A proline sat in a loop at the heart of this site on a bacterial DNA-deoxyinosine glycosylase, offering its nonpolar ring among small alanines and serines, with several basic side chains around them.

The target sequence was: MQIHSFGPIVDENSKVLILGSIPGVKSLEKNQYYGHPRNQFWKIIYTMFDEKVEEDYEKKVRFLLTHKIALWDVVKSCYREGSLDSNIKKPEINDFGMLFSKYPNIKFIFFNGSKAEEIFKRKVDKELVRGKQLFRLPSTSPARAISFNEKLKYWMKIKEYLKE

The starting design, a helical minibinder of 71 residues, was: QPGLSERDRERMARLLRRIARGDEDISFEEFDEIMDILRESGQDELARAYERFIDEGSRAAFAELRRIFER

Computed backbone of the complex, before any changes:
Amino acid sequence: MQIHSFGPIVDENSKVLILGSIPGVKSLEKNQYYGHPRNQFWKIIYTMFDEKVEEDYEKKVRFLLTHKIALWDVVKSCYREGSLDSNIKKPEINDFGMLFSKYPNIKFIFFNGSKAEEIFKRKVDKELVRGKQLFRLPSTSPARAISFNEKLKYWMKIKEYLKE
Amino acid sequence: QPGLSERDRERMARLLRRIARGDEDISFEEFDEIMDILRESGQDELARAYERFIDEGSRAAFAELRRIFER
């Protein structure tokens, strides 16, 4: 089955970029980033700013942009056999050269989980991230088996770099 | 009794090993498939432990799930 990722959530004020690897089936069905009801991504994002999670997706998008957070995935398109991310075939990578050229205020890149980091570092030219800092965060899925509060502790690093 | 097939038990064992070693490649679709299998299996204690783990995500919930599965 061919998987095609979403366009970025980003604007000219974005300082932080959060990257996943590819959207899951529930996210694709809803046409929404992190659409699976058990993915803790949105709860983590809102809790970082002492806010209650909003249900309306358009408000979630605005919340990210208001806080200068951009969102994308590393993989633009691929073929996936079955339901496993490890079966990704023929990955096409998103054009990060164009992203960083158009949005030069992005200085800090945070990977949601190790798969996104692995693909990015393997496939994206290191010159494109010259002058930027890269960080890996624990995945917001059950695959990373640590508590919400423990994940939040790591994710709070984003807030510190938003102040720079 | 009614229970997990050998194939489904091996699928769950692999999932648990991947989580234990920190393999974050596991998709939500895979988690959902295992949930359906457990709910249909009649293995009620195991299914409840799995659901608790998926909802909580904690080391304690994971350890309890592994303990029940490995009995």

All structures and effects on binding here were computational judgments of a modelled interface, not measurements. Each candidate was made from the best design so far, the baseline, and compared with it.

The first candidate, S58F, was predicted to bind far worse. Binder Ser58, in the loop before helix 4, had rested against target Ser147. With phenylalanine the binder could not be placed reliably, perhaps because the loop had no room for a ring.

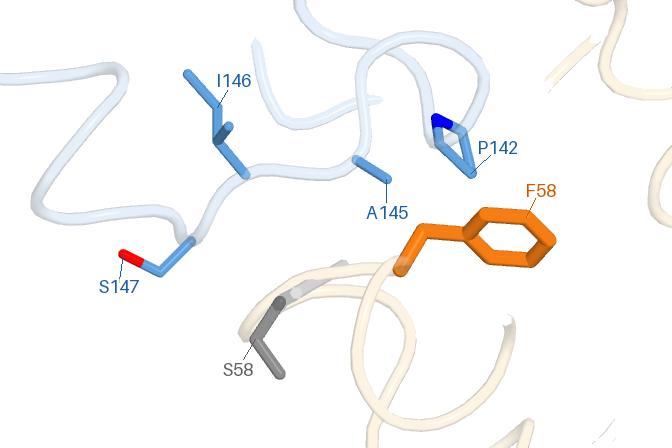
S58F overlaid on the baseline pose, with the old side chain gray, the new one orange, and target residues including Ile146 and Ser147 blue. Only one of the repeated predictions is pictured each time, with dashes for its possible hydrogen bonds; the text counts only contacts that most of the models share.

Next door, G57L was predicted to weaken binding sharply. The glycine had formed a backbone-to-backbone hydrogen bond with target Ile146, whereas leucine left the binding mode uncertain. That bond may require a loop shape that glycine adopts most easily.

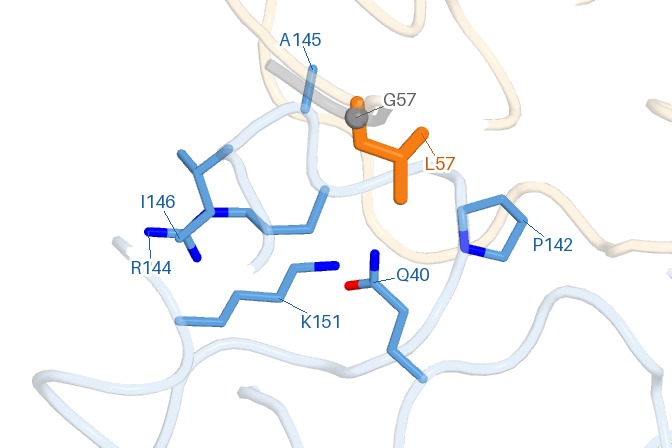
G57L near target Pro142, Ala145 and Ile146.

With E24W, predicted binding fell steeply. From its loop, binder Glu24 had hydrogen-bonded to the target's Ser114 side chain and the backbone of Ser114 and Ser139, and paired with Arg144. Tryptophan cannot accept hydrogen bonds as a carboxylate does, and no convincing complex emerged.

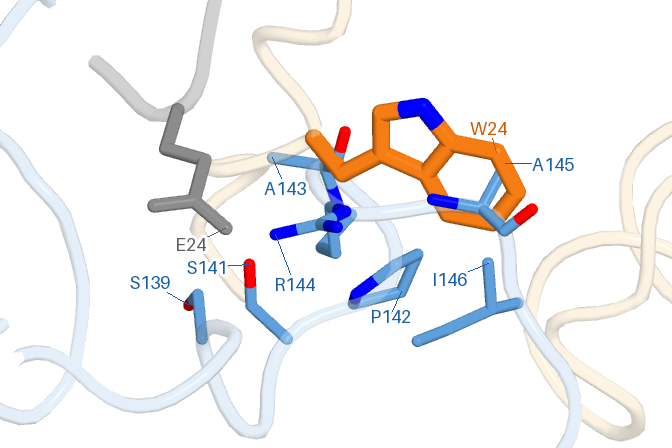
E24W overlaid on the baseline pose beside target Ser139 and Arg144.

F62M, in helix 4, was also expected to bind much worse. The phenylalanine had covered target Ala145, while the methionine variant found no dependable placement. A rigid ring probably suited this small nonpolar patch better than a flexible chain.

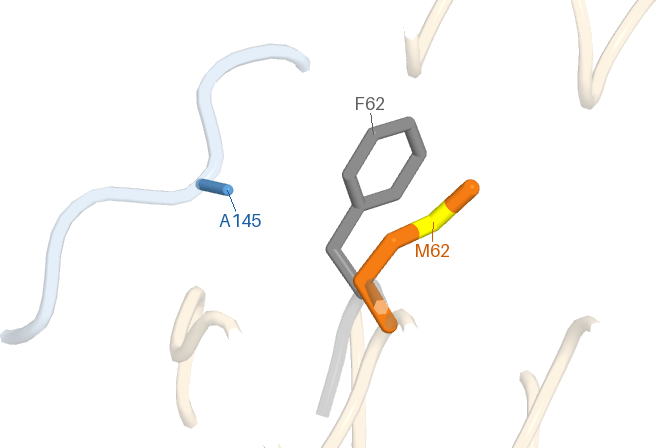
F62M beside target Ala145.

S58A was predicted to weaken binding. Alanine still touched target Ser147, but binder Phe53 lost target Pro142, and binder Arg59 lost target Ile146. The serine hydroxyl may have helped shape the loop that positioned those neighbours.

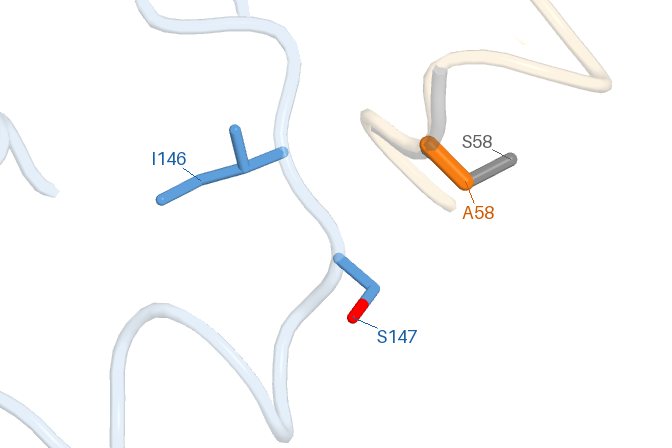
S58A with target Ile146 and Ser147.

E29D, in helix 2, was predicted to strengthen binding and became the baseline. Aspartate kept the glutamate's packing and backbone hydrogen bond at target Val25, traded Ser83 for Gly24, and added a salt bridge to Arg80. The shorter acid apparently placed its charge well enough to offset a lost bridge between binder Asp25 and target Lys115.

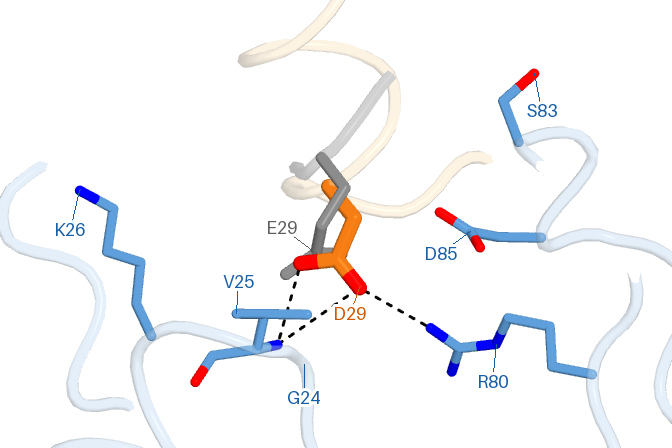
E29D among target Gly24, Val25, Arg80 and Ser83.

The pair D32N/F53L was predicted to bind far worse. Binder Asp32, in helix 2, had hydrogen-bonded to target His36, and Phe53, in helix 3, had lain against target Pro142 and Ala145. No trustworthy arrangement remained, and the costs of losing the charge and the ring could not be separated.

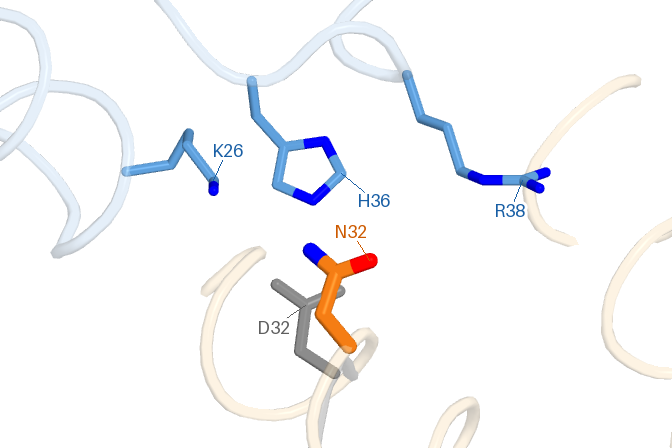
D32N near target Lys26, His36 and Arg38.

I19F/F31V greatly weakened predicted binding. Binder position 19, in helix 1, only grazed the target with either residue. In helix 2, Phe31 had spanned target Pro142 and Ala143, but valine reached only the proline. Binder Glu24 also lost target Ser139, and Phe53 slipped off the proline, suggesting that the pair loosened the fit along this target loop.

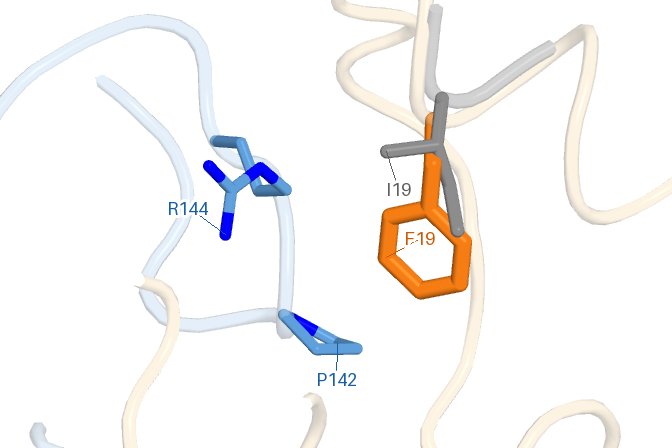
I19F near target Pro142 and Arg144, with the old binder overlaid on the new pose.

For D29R, the prediction was much weaker binding. Arginine lay against target Val25 and Ser83 but gave up the aspartate's hydrogen bond to Val25 and its bridge to Arg80. A positive charge was probably unwelcome there, even though binder Asp25 regained its bridge to target Lys115.

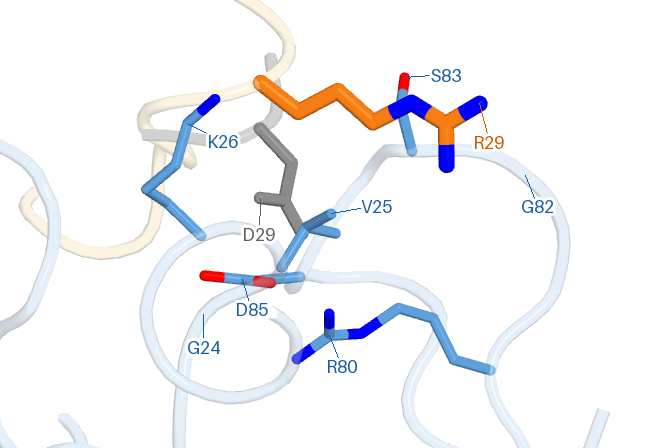
D29R with target Val25, Arg80 and Ser83.

S58N was predicted to bind far worse. Unlike the serine on target Ser147, asparagine made no consistent contact. The binder shifted, its Phe31 meeting target Arg38 and its Glu24 losing the backbone of target Ser114 and Ser139. Taken with the phenylalanine and alanine results, this suggested a need for both small size and a hydroxyl.

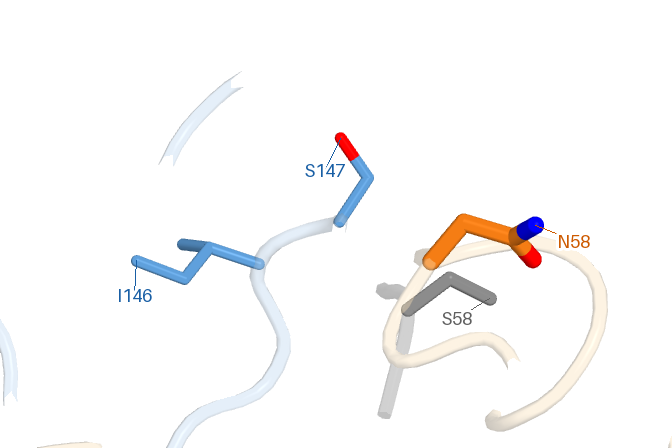
S58N beside target Ile146 and Ser147.

G57W brought a large predicted loss of binding. Tryptophan leaned on target Pro142, but the glycine's backbone bond to Ile146 vanished. Binder Phe31 left target Ala143 and binder Phe53 left the proline, so the added bulk seemed to displace more useful contacts.

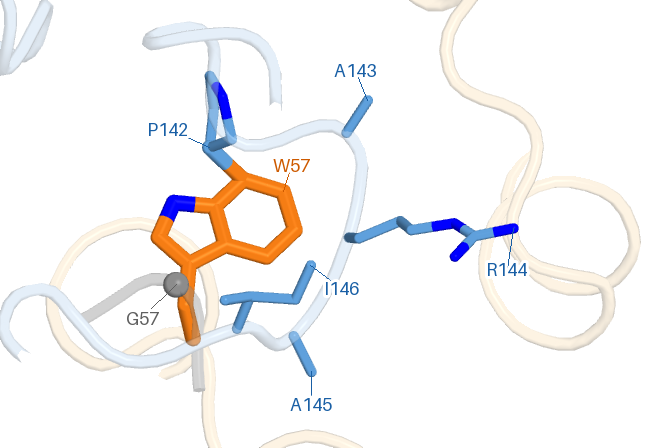
G57W along the target loop from Pro142 to Ile146.

Together, I19K/F62L were predicted to weaken binding severely. Where isoleucine had scarcely reached, lysine hydrogen-bonded to the backbone of target Ala143, but leucine lost the phenylalanine's hold on Ala145. The binder moved, and its Glu24 again lost its bonds to the target backbone. Either change could have driven the shift.

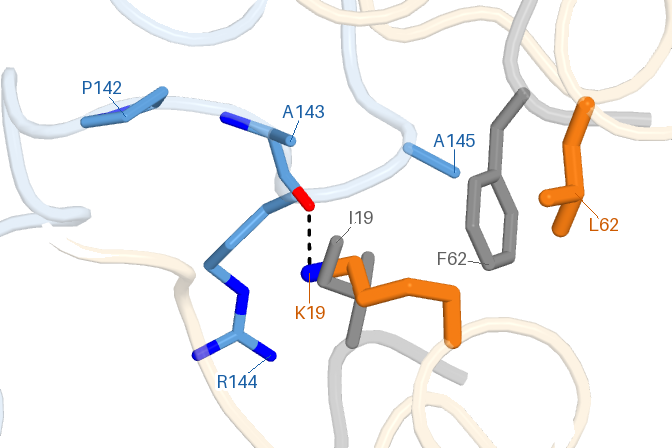
I19K/F62L around target Pro142, Ala143 and Ala145.

D25G/D29H was likewise expected to bind far worse. Binder Asp25, in a loop, had contacted target Ser86 and Lys115, while glycine merely brushed Ser86. Histidine touched only target Ser83, giving up the links to Gly24, Val25 and Arg80. This fitted a preference for an acid at binder position 29, although the glycine may have contributed.

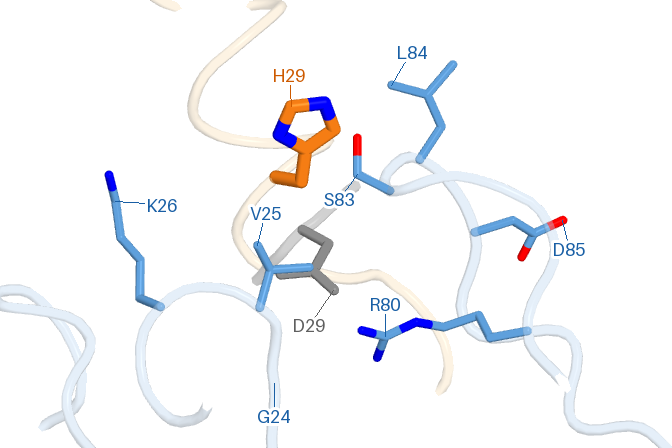
D29H near target Val25, Arg80 and Ser83.

I26V, in the loop before helix 2, was predicted to bind better and was carried forward. Isoleucine had contacted target Ala143, whereas valine settled against Leu84. The backbone of binder Gly22 gained a hydrogen bond to target Arg144, and binder Glu24 met target Gly113. A smaller side chain plausibly let the loop seat more closely.

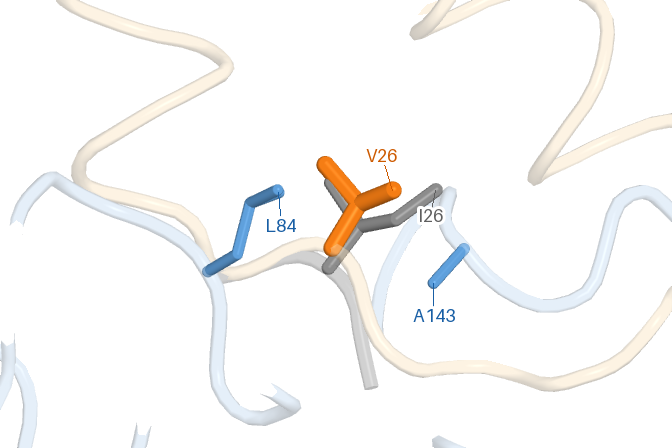
I26V with target Leu84 and Ala143.

Predicted binding dropped sharply with E24D/M35L. Aspartate retained the bonds to target Ser114 but lost the hydrogen bond to Ser139 and the salt bridge to Arg144. Binder position 35, in helix 2, hardly touched target Arg38 before or after. The acid's shorter reach was a plausible cause, though it was not tested alone.

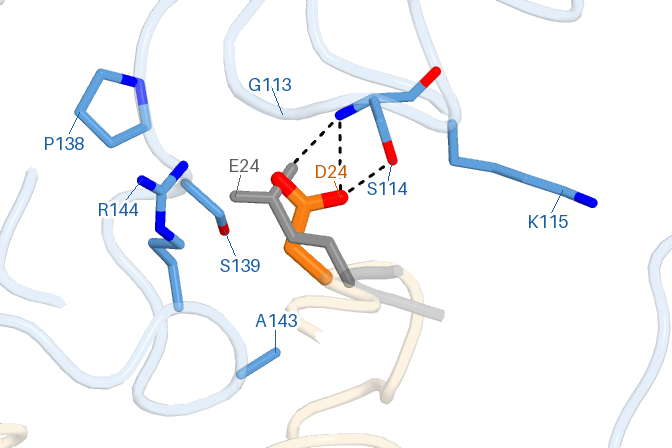
E24D among target Ser114, Ser139 and Arg144.

D32E was predicted to bind much worse. Glutamate kept the hydrogen bond to target His36 and even added a salt bridge to Arg38. However, binder Glu51 stopped packing against that arginine, and the recently gained contacts with target Arg144 and Gly113 disappeared. The longer acid may have disturbed the wider fit.

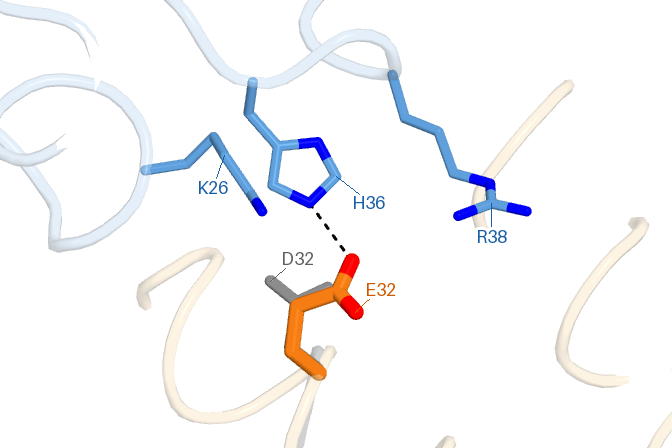
D32E beside target Lys26, His36 and Arg38.

E24D/F28M also weakened predicted binding greatly. Aspartate again lacked the hydrogen bond to target Ser139 and the bridge to Arg144. In helix 2, methionine kept the phenylalanine's contacts with target His36, Arg38, Ser141 and Pro142 but lost Asn39. Its own share of the damage remained unclear.

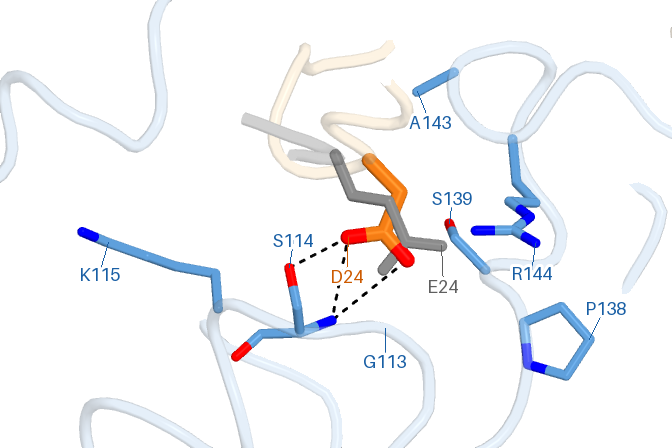
E24D with target Gly113, Ser114, Ser139 and Arg144.

E51D/I54V, in helix 3, was predicted to strengthen binding, and both changes entered the baseline. Aspartate preserved the salt bridge to target Arg38 and replaced the glutamate's packing with a hydrogen bond involving the backbone. Valine stayed on Arg38 but gave up the isoleucine's contact with Pro142, and binder Asp55 lost its bridge to the arginine. The shorter pair may have fitted more closely around Arg38, though neither change could be credited alone.

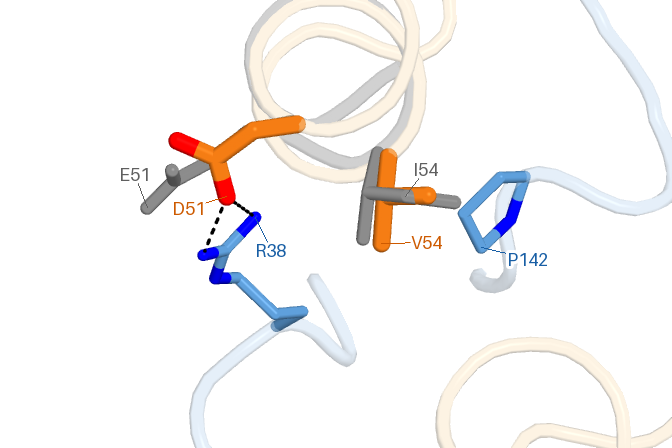
E51D/I54V next to target Arg38 and Pro142.

F28L/F31L was predicted to bind far worse. Binder Leu28 lost the ring's contact with target Ser141, and Leu31 only skimmed target Pro142 and Ala143, which phenylalanine had covered. Binder Phe53 also left the proline. Hydrophobicity alone seemed insufficient without the breadth of these rings.

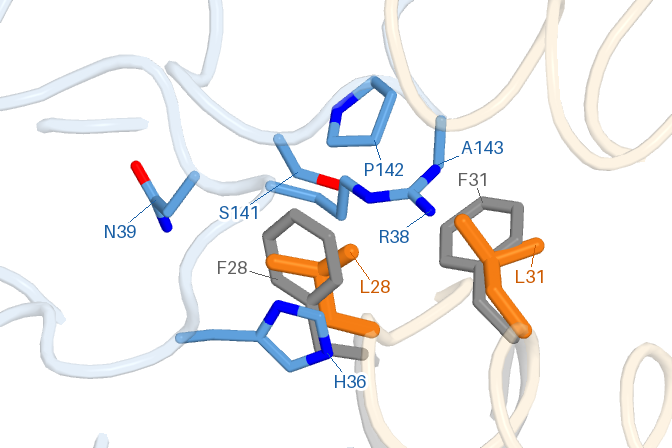
F28L/F31L facing target His36, Arg38, Ser141, Pro142 and Ala143.

The best design overall carried I26V/E29D/E51D/I54V. It had a confidently modelled interface and was predicted to bind far better than the start.

Its sequence was: QPGLSERDRERMARLLRRIARGDEDVSFDEFDEIMDILRESGQDELARAYDRFVDEGSRAAFAELRRIFER

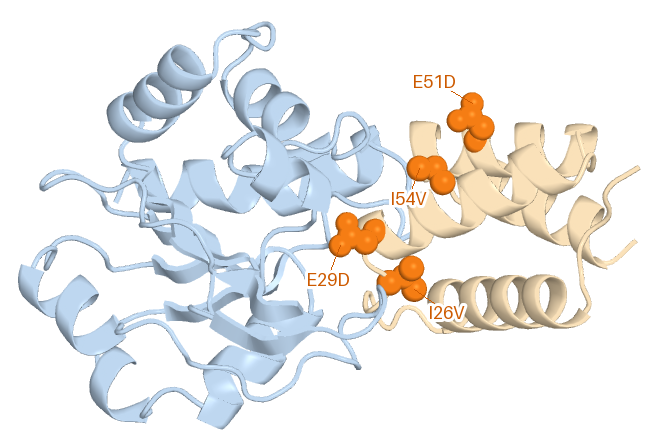
The whole final complex, with the target pale blue, the binder pale orange, and the side chains changed by I26V/E29D/E51D/I54V as orange spheres.

For this target, the predictions favored an aromatic surface around its Pro142, Ala143 and Ala145, supplied by binder Phe28, Phe31, Phe53 and Phe62, although only Phe62 was changed alone. Around that surface they favored acids of the appropriate length: binder Glu24 reaching target Ser114 and Ser139, Asp29 meeting target Val25 and Arg80, and Asp32 meeting target His36. Compact residues completed the fit, with binder Val26 in its loop, Asp51 and Val54 together at target Arg38, and Gly57 and Ser58 against target Ile146 and Ser147.

The changes to avoid, by the same predictions, were swapping the rings for aliphatic chains, replacing the glycine or serine of that loop, placing a positive charge near target Arg80, and shortening binder Glu24 or lengthening Asp32. An added contact often failed to help when the fit elsewhere was disturbed.